Interviewer: The target is a mercury transporter from Alphaproteobacteria.

Target sequence: MKTSLRKLTAGAALIVIATSMTACSQASAEQNSAQAPNVQAVATQASASFAIEKMTCATCPISVKKAMKRVDGVKTVEVDFATKIATVVYDPAVTTPTEIAAASTNVGYPASETTS

Starting binder: SRRRRRNFYRFLRSVATTIKTKAKNGKAAKAAAQFLAAVDEIERRGDDEMMEDLEDDFEEMLELA

Predicted starting complex, target first:
Amino acid sequence: MKTSLRKLTAGAALIVIATSMTACSQASAEQNSAQAPNVQAVATQASASFAIEKMTCATCPISVKKAMKRVDGVKTVEVDFATKIATVVYDPAVTTPTEIAAASTNVGYPASETTS
Amino acid sequence: SRRRRRNFYRFLRSVATTIKTKAKNGKAAKAAAQFLAAVDEIERRGDDEMMEDLEDDFEEMLELA
Repeated sequence: MKTSLRKLTAGAALIVIATSMTACSQASAEQNSAQAPNVQAVATQASASFAIEKMTCATCPISVKKAMKRVDGVKTVEVDFATKIATVVYDPAVTTPTEIAAASTNVGYPASETTS
Repeated sequence: SRRRRRNFYRFLRSVATTIKTKAKNGKAAKAAAQFLAAVDEIERRGDDEMMEDLEDDFEEMLELA
């Protein structure tokens, strides 16, 4: 709801533009207080594995890595061409496996998270 | 320049071949083999836009070795 409201009003009214600028200051002020100084270094990391389809060429792993690394919060991407599995380390506070899989799918390599 | 690009690809292949043959961990050797195949394809296509991504791959491969 809040994300769709902001998308809908991104270019609409002057008041909306001012609200967007104010929201930016919100993120920097409250989170960086003296409450958790150690958290700034590396807070959380998670990993996920994805089955990659249509990965038939020698440069395909590079294209998949590039697409997944464009997602904010992705730290590393490893792609194994023989198994067609991408292993991604990311910040779960910033992104999700669904977004990472969508990034690969959008460039022509359908990706789905593997679950055991 | 074609000569400068060719020398750059030769350098990348030389390092990756060394890692493929000398690395004792299979992860680094596998990464080097994939890198070599990607370099051949990029050079054949003349795809200069992938050079930055290839350089990032190279650095990752070096860290594994």

Designer: All structures and binding effects here are computed predictions, not laboratory measurements.

Interviewer: The first round edits the binder with Q34->W, F35->M and I42->V in helix 2, and D57->E in helix 3. What happens?

Designer: Originally, Q34 hydrogen-bonds to the backbone of target V79 and F81, I42 touches target T59, and D57 pairs with target K65. The modelled interaction is about unchanged, so the starting binder remains our template. W34 reaches target A58, P61, I62 and F81, while the shorter V42 nearly loses T59, perhaps cancelling a gain.

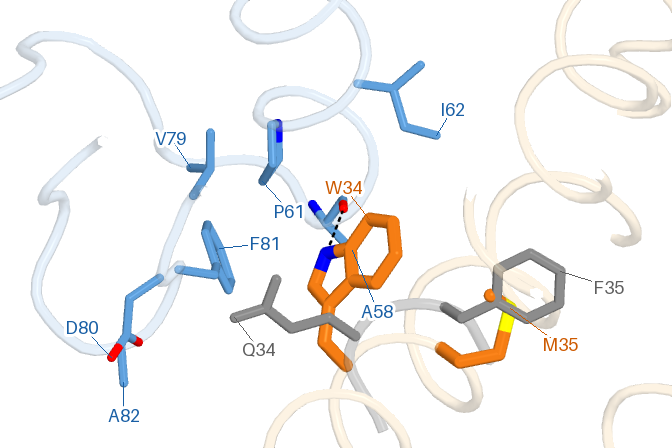
Q34->W and F35->M near target P61, I62 and F81, with old side chains gray, new ones orange and target residues blue. Here and below, any dashes link polar atoms that lie close in one sampled model; some don't hold up in repeat predictions, and the text doesn't count them.

Interviewer: What about K27->G, I42->E, D57->Y and E60->D?

Designer: Binder K27, D57 and E60 form salt bridges, covering target E78, K65 and K69; I42 meets target T59. The modelled interaction weakens, with no reliable placement. Losing charge pairs may contribute.

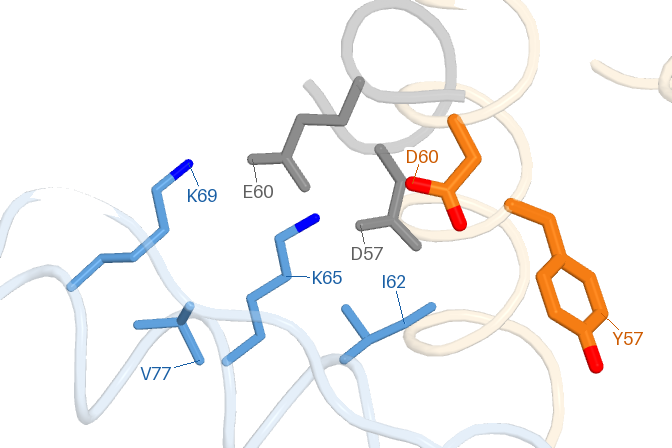
E60->D and D57->Y near target K65 and K69.

Interviewer: And E41->Q, I42->L, D53->Y and L54->Y?

Designer: Binder E41 and I42 rest against target T59, D53 pairs with target K66, and L54 grazes target I62. The modelled interaction gets weaker. The pose is uncertain, but two tyrosines might crowd helix 3's contact surface.

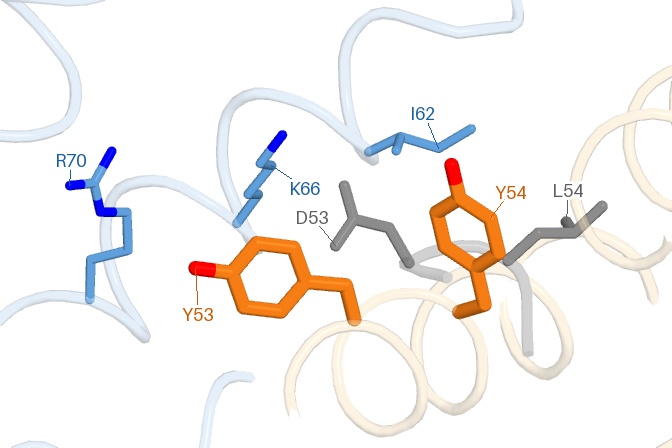
D53->Y and L54->Y near target I62 and K66.

Interviewer: Suppose Q34->W accompanies R4->M, Y9->L and V15->T in helix 1?

Designer: Only Q34 has steady contacts, at target V79 and F81. This gives a weaker modelled interaction and no dependable pose. The helix 1 edits may disturb the binder's fold.

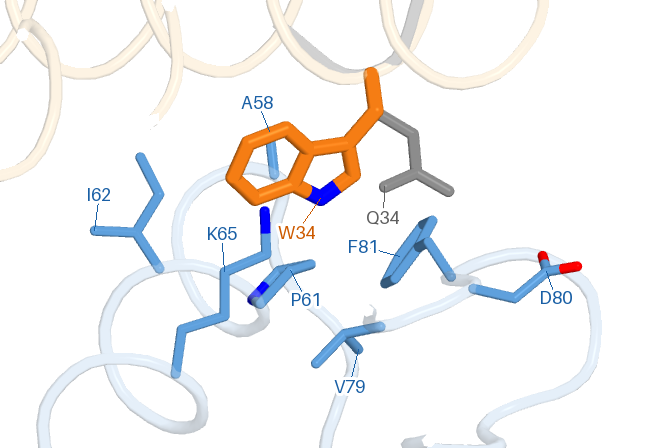
Q34->W overlaid on the earlier pose, near target P61, I62 and F81.

Interviewer: How do K27->L, M50->L and E60->Y fare?

Designer: Binder M50, in helix 3, lies against target T59 and I62, while K27 and E60 supply salt bridges. The modelled interaction weakens and the arrangement is unresolved, possibly because both charges disappear.

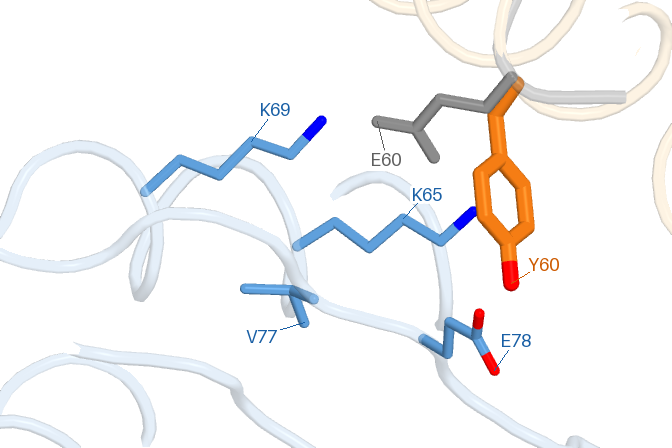
E60->Y overlaid on the earlier pose, near target K65 and K69.

Interviewer: What follows from A31->K, Q34->W, D57->E and E63->A?

Designer: Binder A31 and E63 lack steady contacts; Q34 meets target V79 and F81, and D57 target K65. The modelled interaction gets stronger, making this the template. W34 hydrogen-bonds to target A58's backbone and covers P61, I62 and F81, a nonpolar patch suited to its broad ring. E57 keeps the K65 bridge and adds packing, although K31 sits near that positive charge and binder E60 loses target K69. The first round shares W34 and E57 without a gain, so the accompanying edits apparently matter.

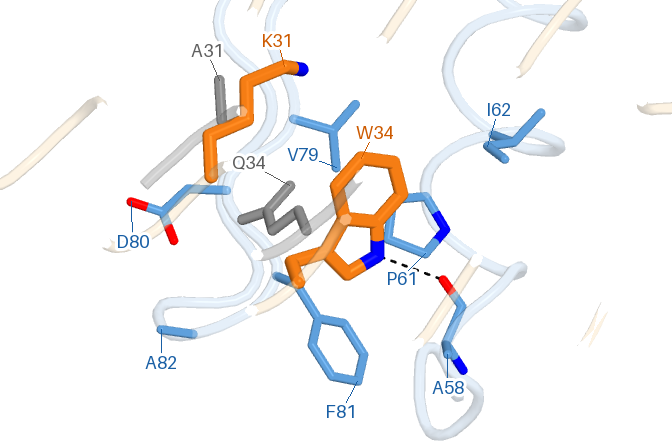
Q34->W and A31->K near target A58, P61, I62 and F81.

Interviewer: Then W34->M, A37->W, A38->W and E57->W?

Designer: W34 covers that patch, E57 pairs with target K65, and both helix 2 alanines skim target A58. The modelled interaction becomes much weaker, without a trustworthy pose. Removing the ring and bridge while adding bulk plausibly spoils the fit.

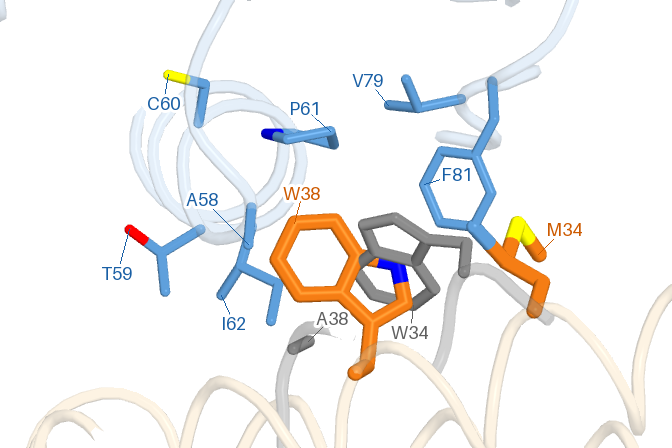
A38->W and W34->M near target A58, T59 and F81.

Interviewer: What of G26->P, K30->R, A37->M and E60->R?

Designer: Binder G26 has no steady partner, K30 pairs with target D80, A37 grazes target A58, and E60 pairs with target K65. A stronger modelled interaction makes this the template. R30 keeps its bridge, M37 reaches target F81, and R60 bridges to target E78 despite nearby K65. Added nonpolar packing and the new charge pair may both help.

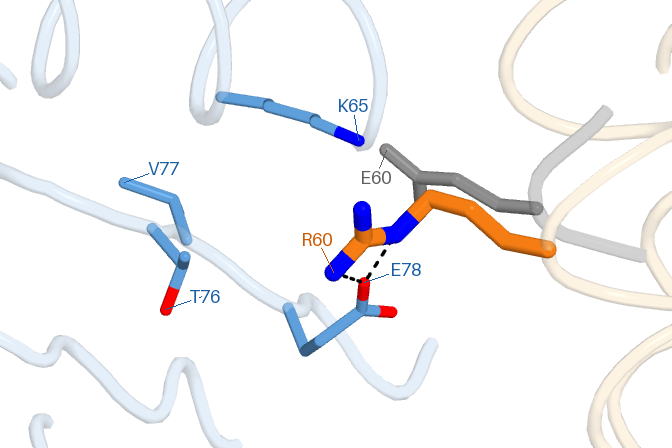
E60->R near target K65 and E78.

Interviewer: And N7->R, A38->V, V39->A and R60->E?

Designer: Binder N7 and V39 lack steady contacts, A38 skims target A58 and T59, and R60 holds target E78. The modelled interaction weakens. E60 returns to target K65 and binder K27 takes over E78. V38 presses against A58, perhaps displacing binder E41 and I42, which both lose T59.

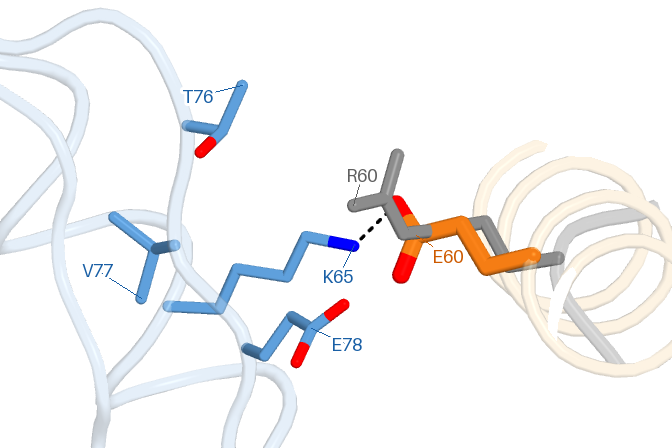
R60->E near target K65 and E78.

Interviewer: How about M37->F, I42->Y and M50->K?

Designer: M37 touches target F81; I42 and M50 meet target T59. The modelled interaction is far weaker, with placement uncertain. Larger rings and a new charge may suit these packed positions poorly.

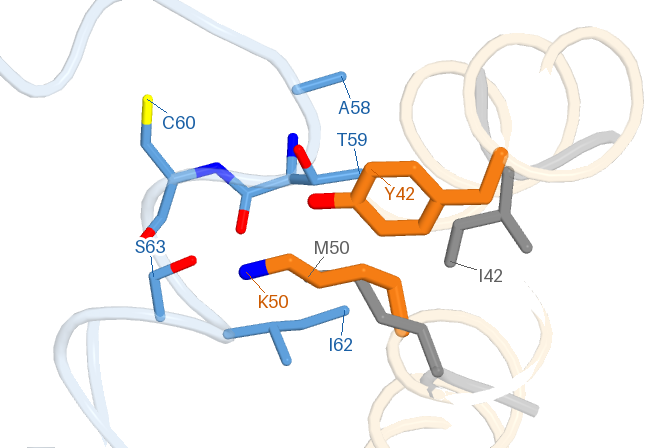
M50->K and I42->Y overlaid on the earlier pose, near target T59 and I62.

Interviewer: What do E41->Q, E57->Q and R60->E do?

Designer: The old residues contact target T59, K65 and E78, respectively. The modelled interaction gets weaker. Q41 gains hydrogen bonds to the backbone of target A58 and T59, but Q57 loses its salt bridge and E60 switches to K65. Both rounds reversing R60 suggest arginine fits better, though neither isolates it.

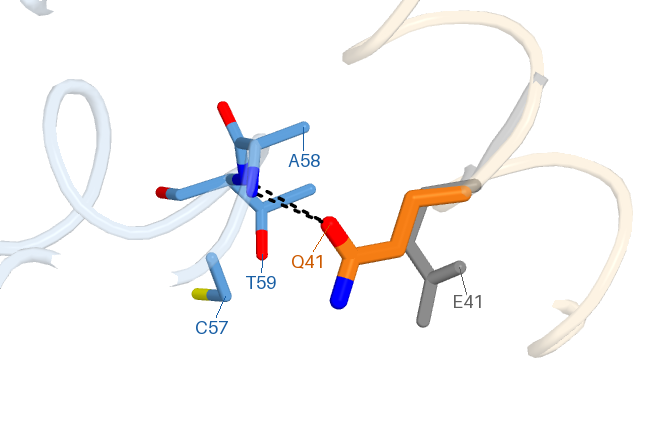
E41->Q near target A58 and T59.

Interviewer: And W34->K, A38->T, M50->L and R60->K?

Designer: Binder W34 covers the nonpolar patch, A38 and M50 adjoin target T59, and R60 pairs with target E78. The modelled interaction weakens sharply, leaving no credible pose. Lysine probably replaces tryptophan's flat surface poorly.

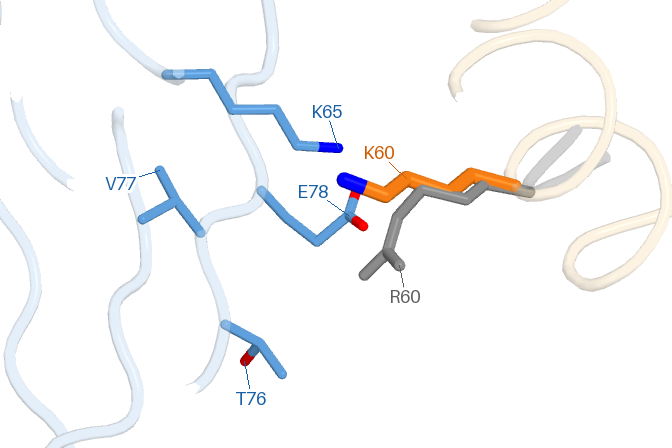
R60->K overlaid on the earlier pose, near target K65 and E78.

Interviewer: What about K24->S in a loop, with A29->R and V39->A in helix 2?

Designer: None steadily touches the target. The modelled interaction strengthens, and this becomes the template. The replacements make no steady contacts either, leaving the gain unexplained.

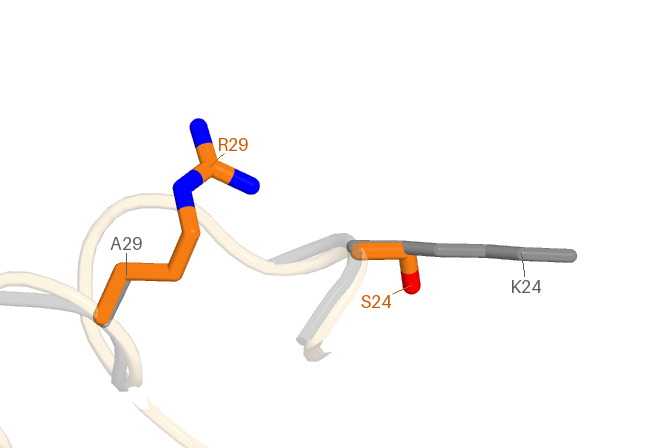
K24->S and A29->R, with the old binder overlaid on the new pose and no target residue close enough to draw.

Interviewer: Then E52->D, D56->E and E59->R in helix 3?

Designer: These also lack steady target partners. The modelled interaction gets much weaker. The new residues gain none, but binder R60 now approaches target K69. That repulsion may contribute, though it hardly explains so large a loss.

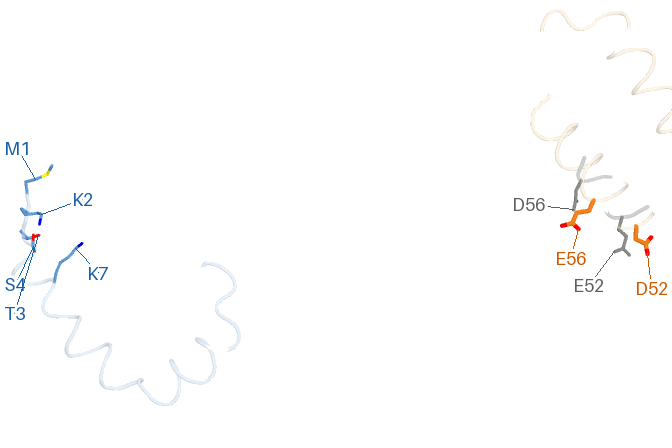
E52->D and D56->E near target K2, S4 and K7.

Interviewer: How do F8->T, D48->Y, D53->Q and E59->F fare?

Designer: Only D53 engages the target, at I62 and K66. The result is a far weaker modelled interaction. Neutral Q53 retains I62 but loses K66, suggesting that the salt bridge matters, although the other edits could affect folding.

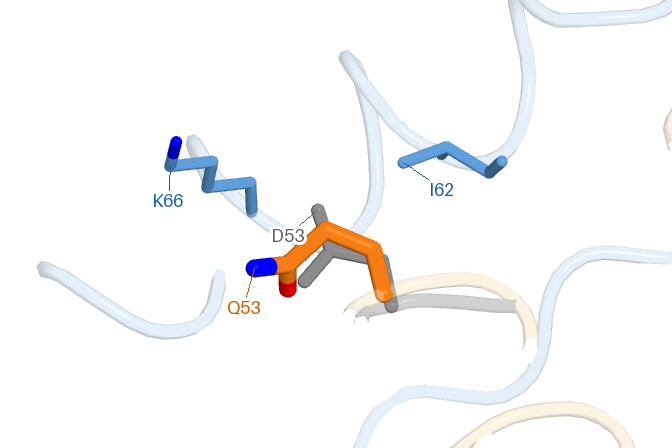
D53->Q near target I62 and K66.

Interviewer: And A38->M, R45->Q, M50->S and E55->N?

Designer: Binder A38 grazes target A58, R45 hydrogen-bonds to target T59, M50 touches target T59 and I62, and E55 has no steady partner. The modelled interaction weakens greatly. With no reliable pose, crowding by M38 and lost packing at S50 are only possibilities.

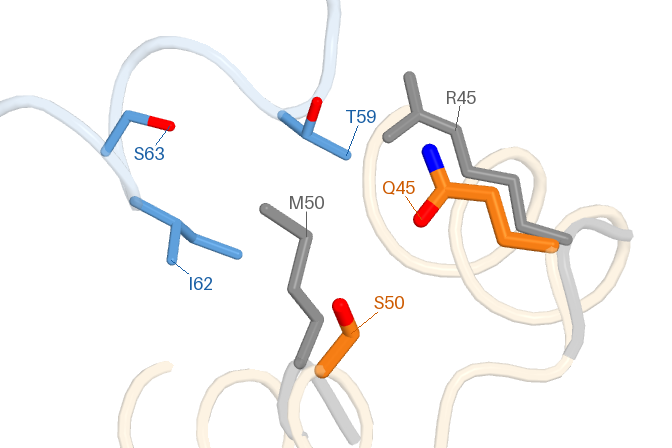
M50->S and R45->Q overlaid on the earlier pose, near target T59 and I62.

Interviewer: What of S14->R, F35->L and E55->A, one in each helix?

Designer: None has a lasting target contact. The modelled interaction gets stronger, and all three enter the template. Their replacements add no steady contacts, so any explanation, such as better helix packing, is speculative.

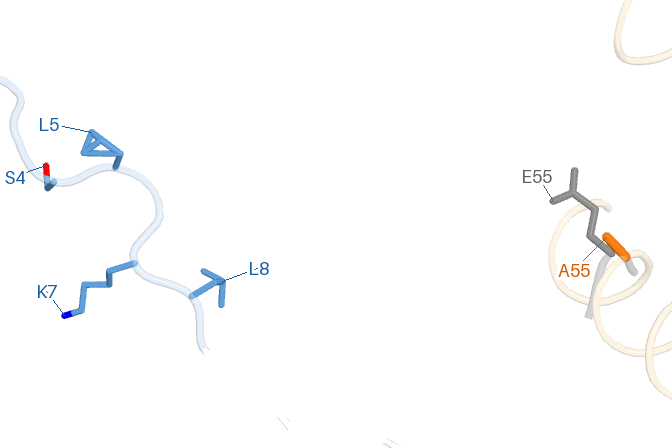
E55->A near target S4, L5, K7 and L8.

Interviewer: And K20->A, W34->Q and D56->E?

Designer: Only W34 contacts the target, at A58 and the nonpolar patch. The modelled interaction is much weaker and the pose uncertain. Losing the ring is a likely cause, but D56->E also appears in an earlier large loss.

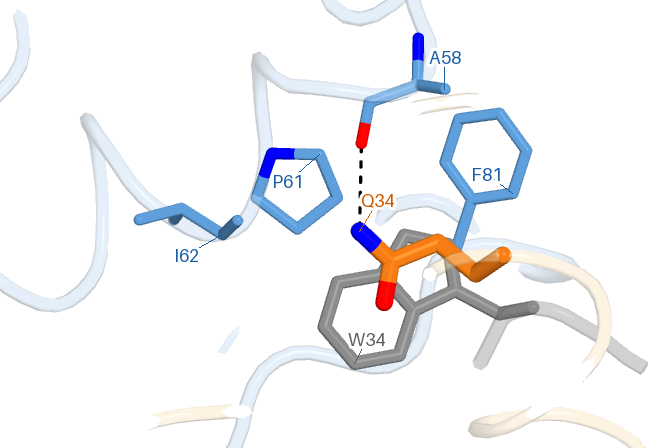
W34->Q near target A58, P61, I62 and F81.

Interviewer: Which design is best overall?

Designer: The template that adds S14->R, F35->L and E55->A, whose modelled interaction is far stronger than the starting binder's.

Its sequence: SRRRRRNFYRFLRRVATTIKTKASNPKARRKAAWLLMAADEIERRGDDEMMEDLADEFERMLALA

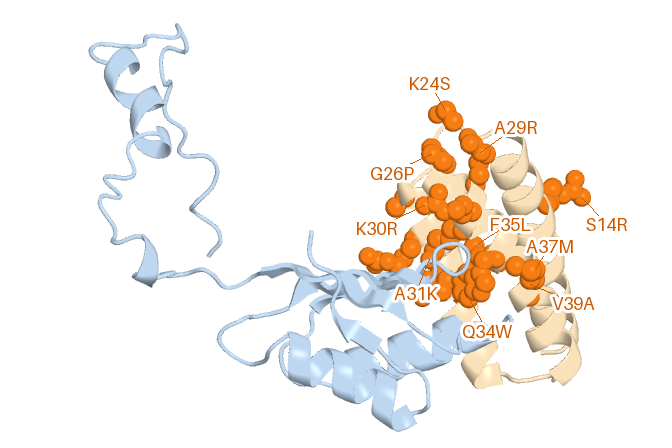
The final complex, with the target pale blue, the binder pale orange and side chains differing from the start as orange spheres.

Interviewer: What does this target want from a binder?

Designer: The predictions favor a nonpolar center bordered by matched charges. Binder W34 lays a large aromatic ring over target P61, I62 and F81, with M37 adding flexible nonpolar contact at F81. Binder E41, I42 and M50 gather against target T59. Positive binder residues meet the target's acids: R30 at D80, and K31 and R60 at E78. Negative binder D53 and E57 meet target K66 and K65.

The predictions disfavor combinations that remove the binder's W34, replace M50, enlarge A38 or neutralize positions 53 and 57. Because edits always come in groups, each single-position preference remains an inference.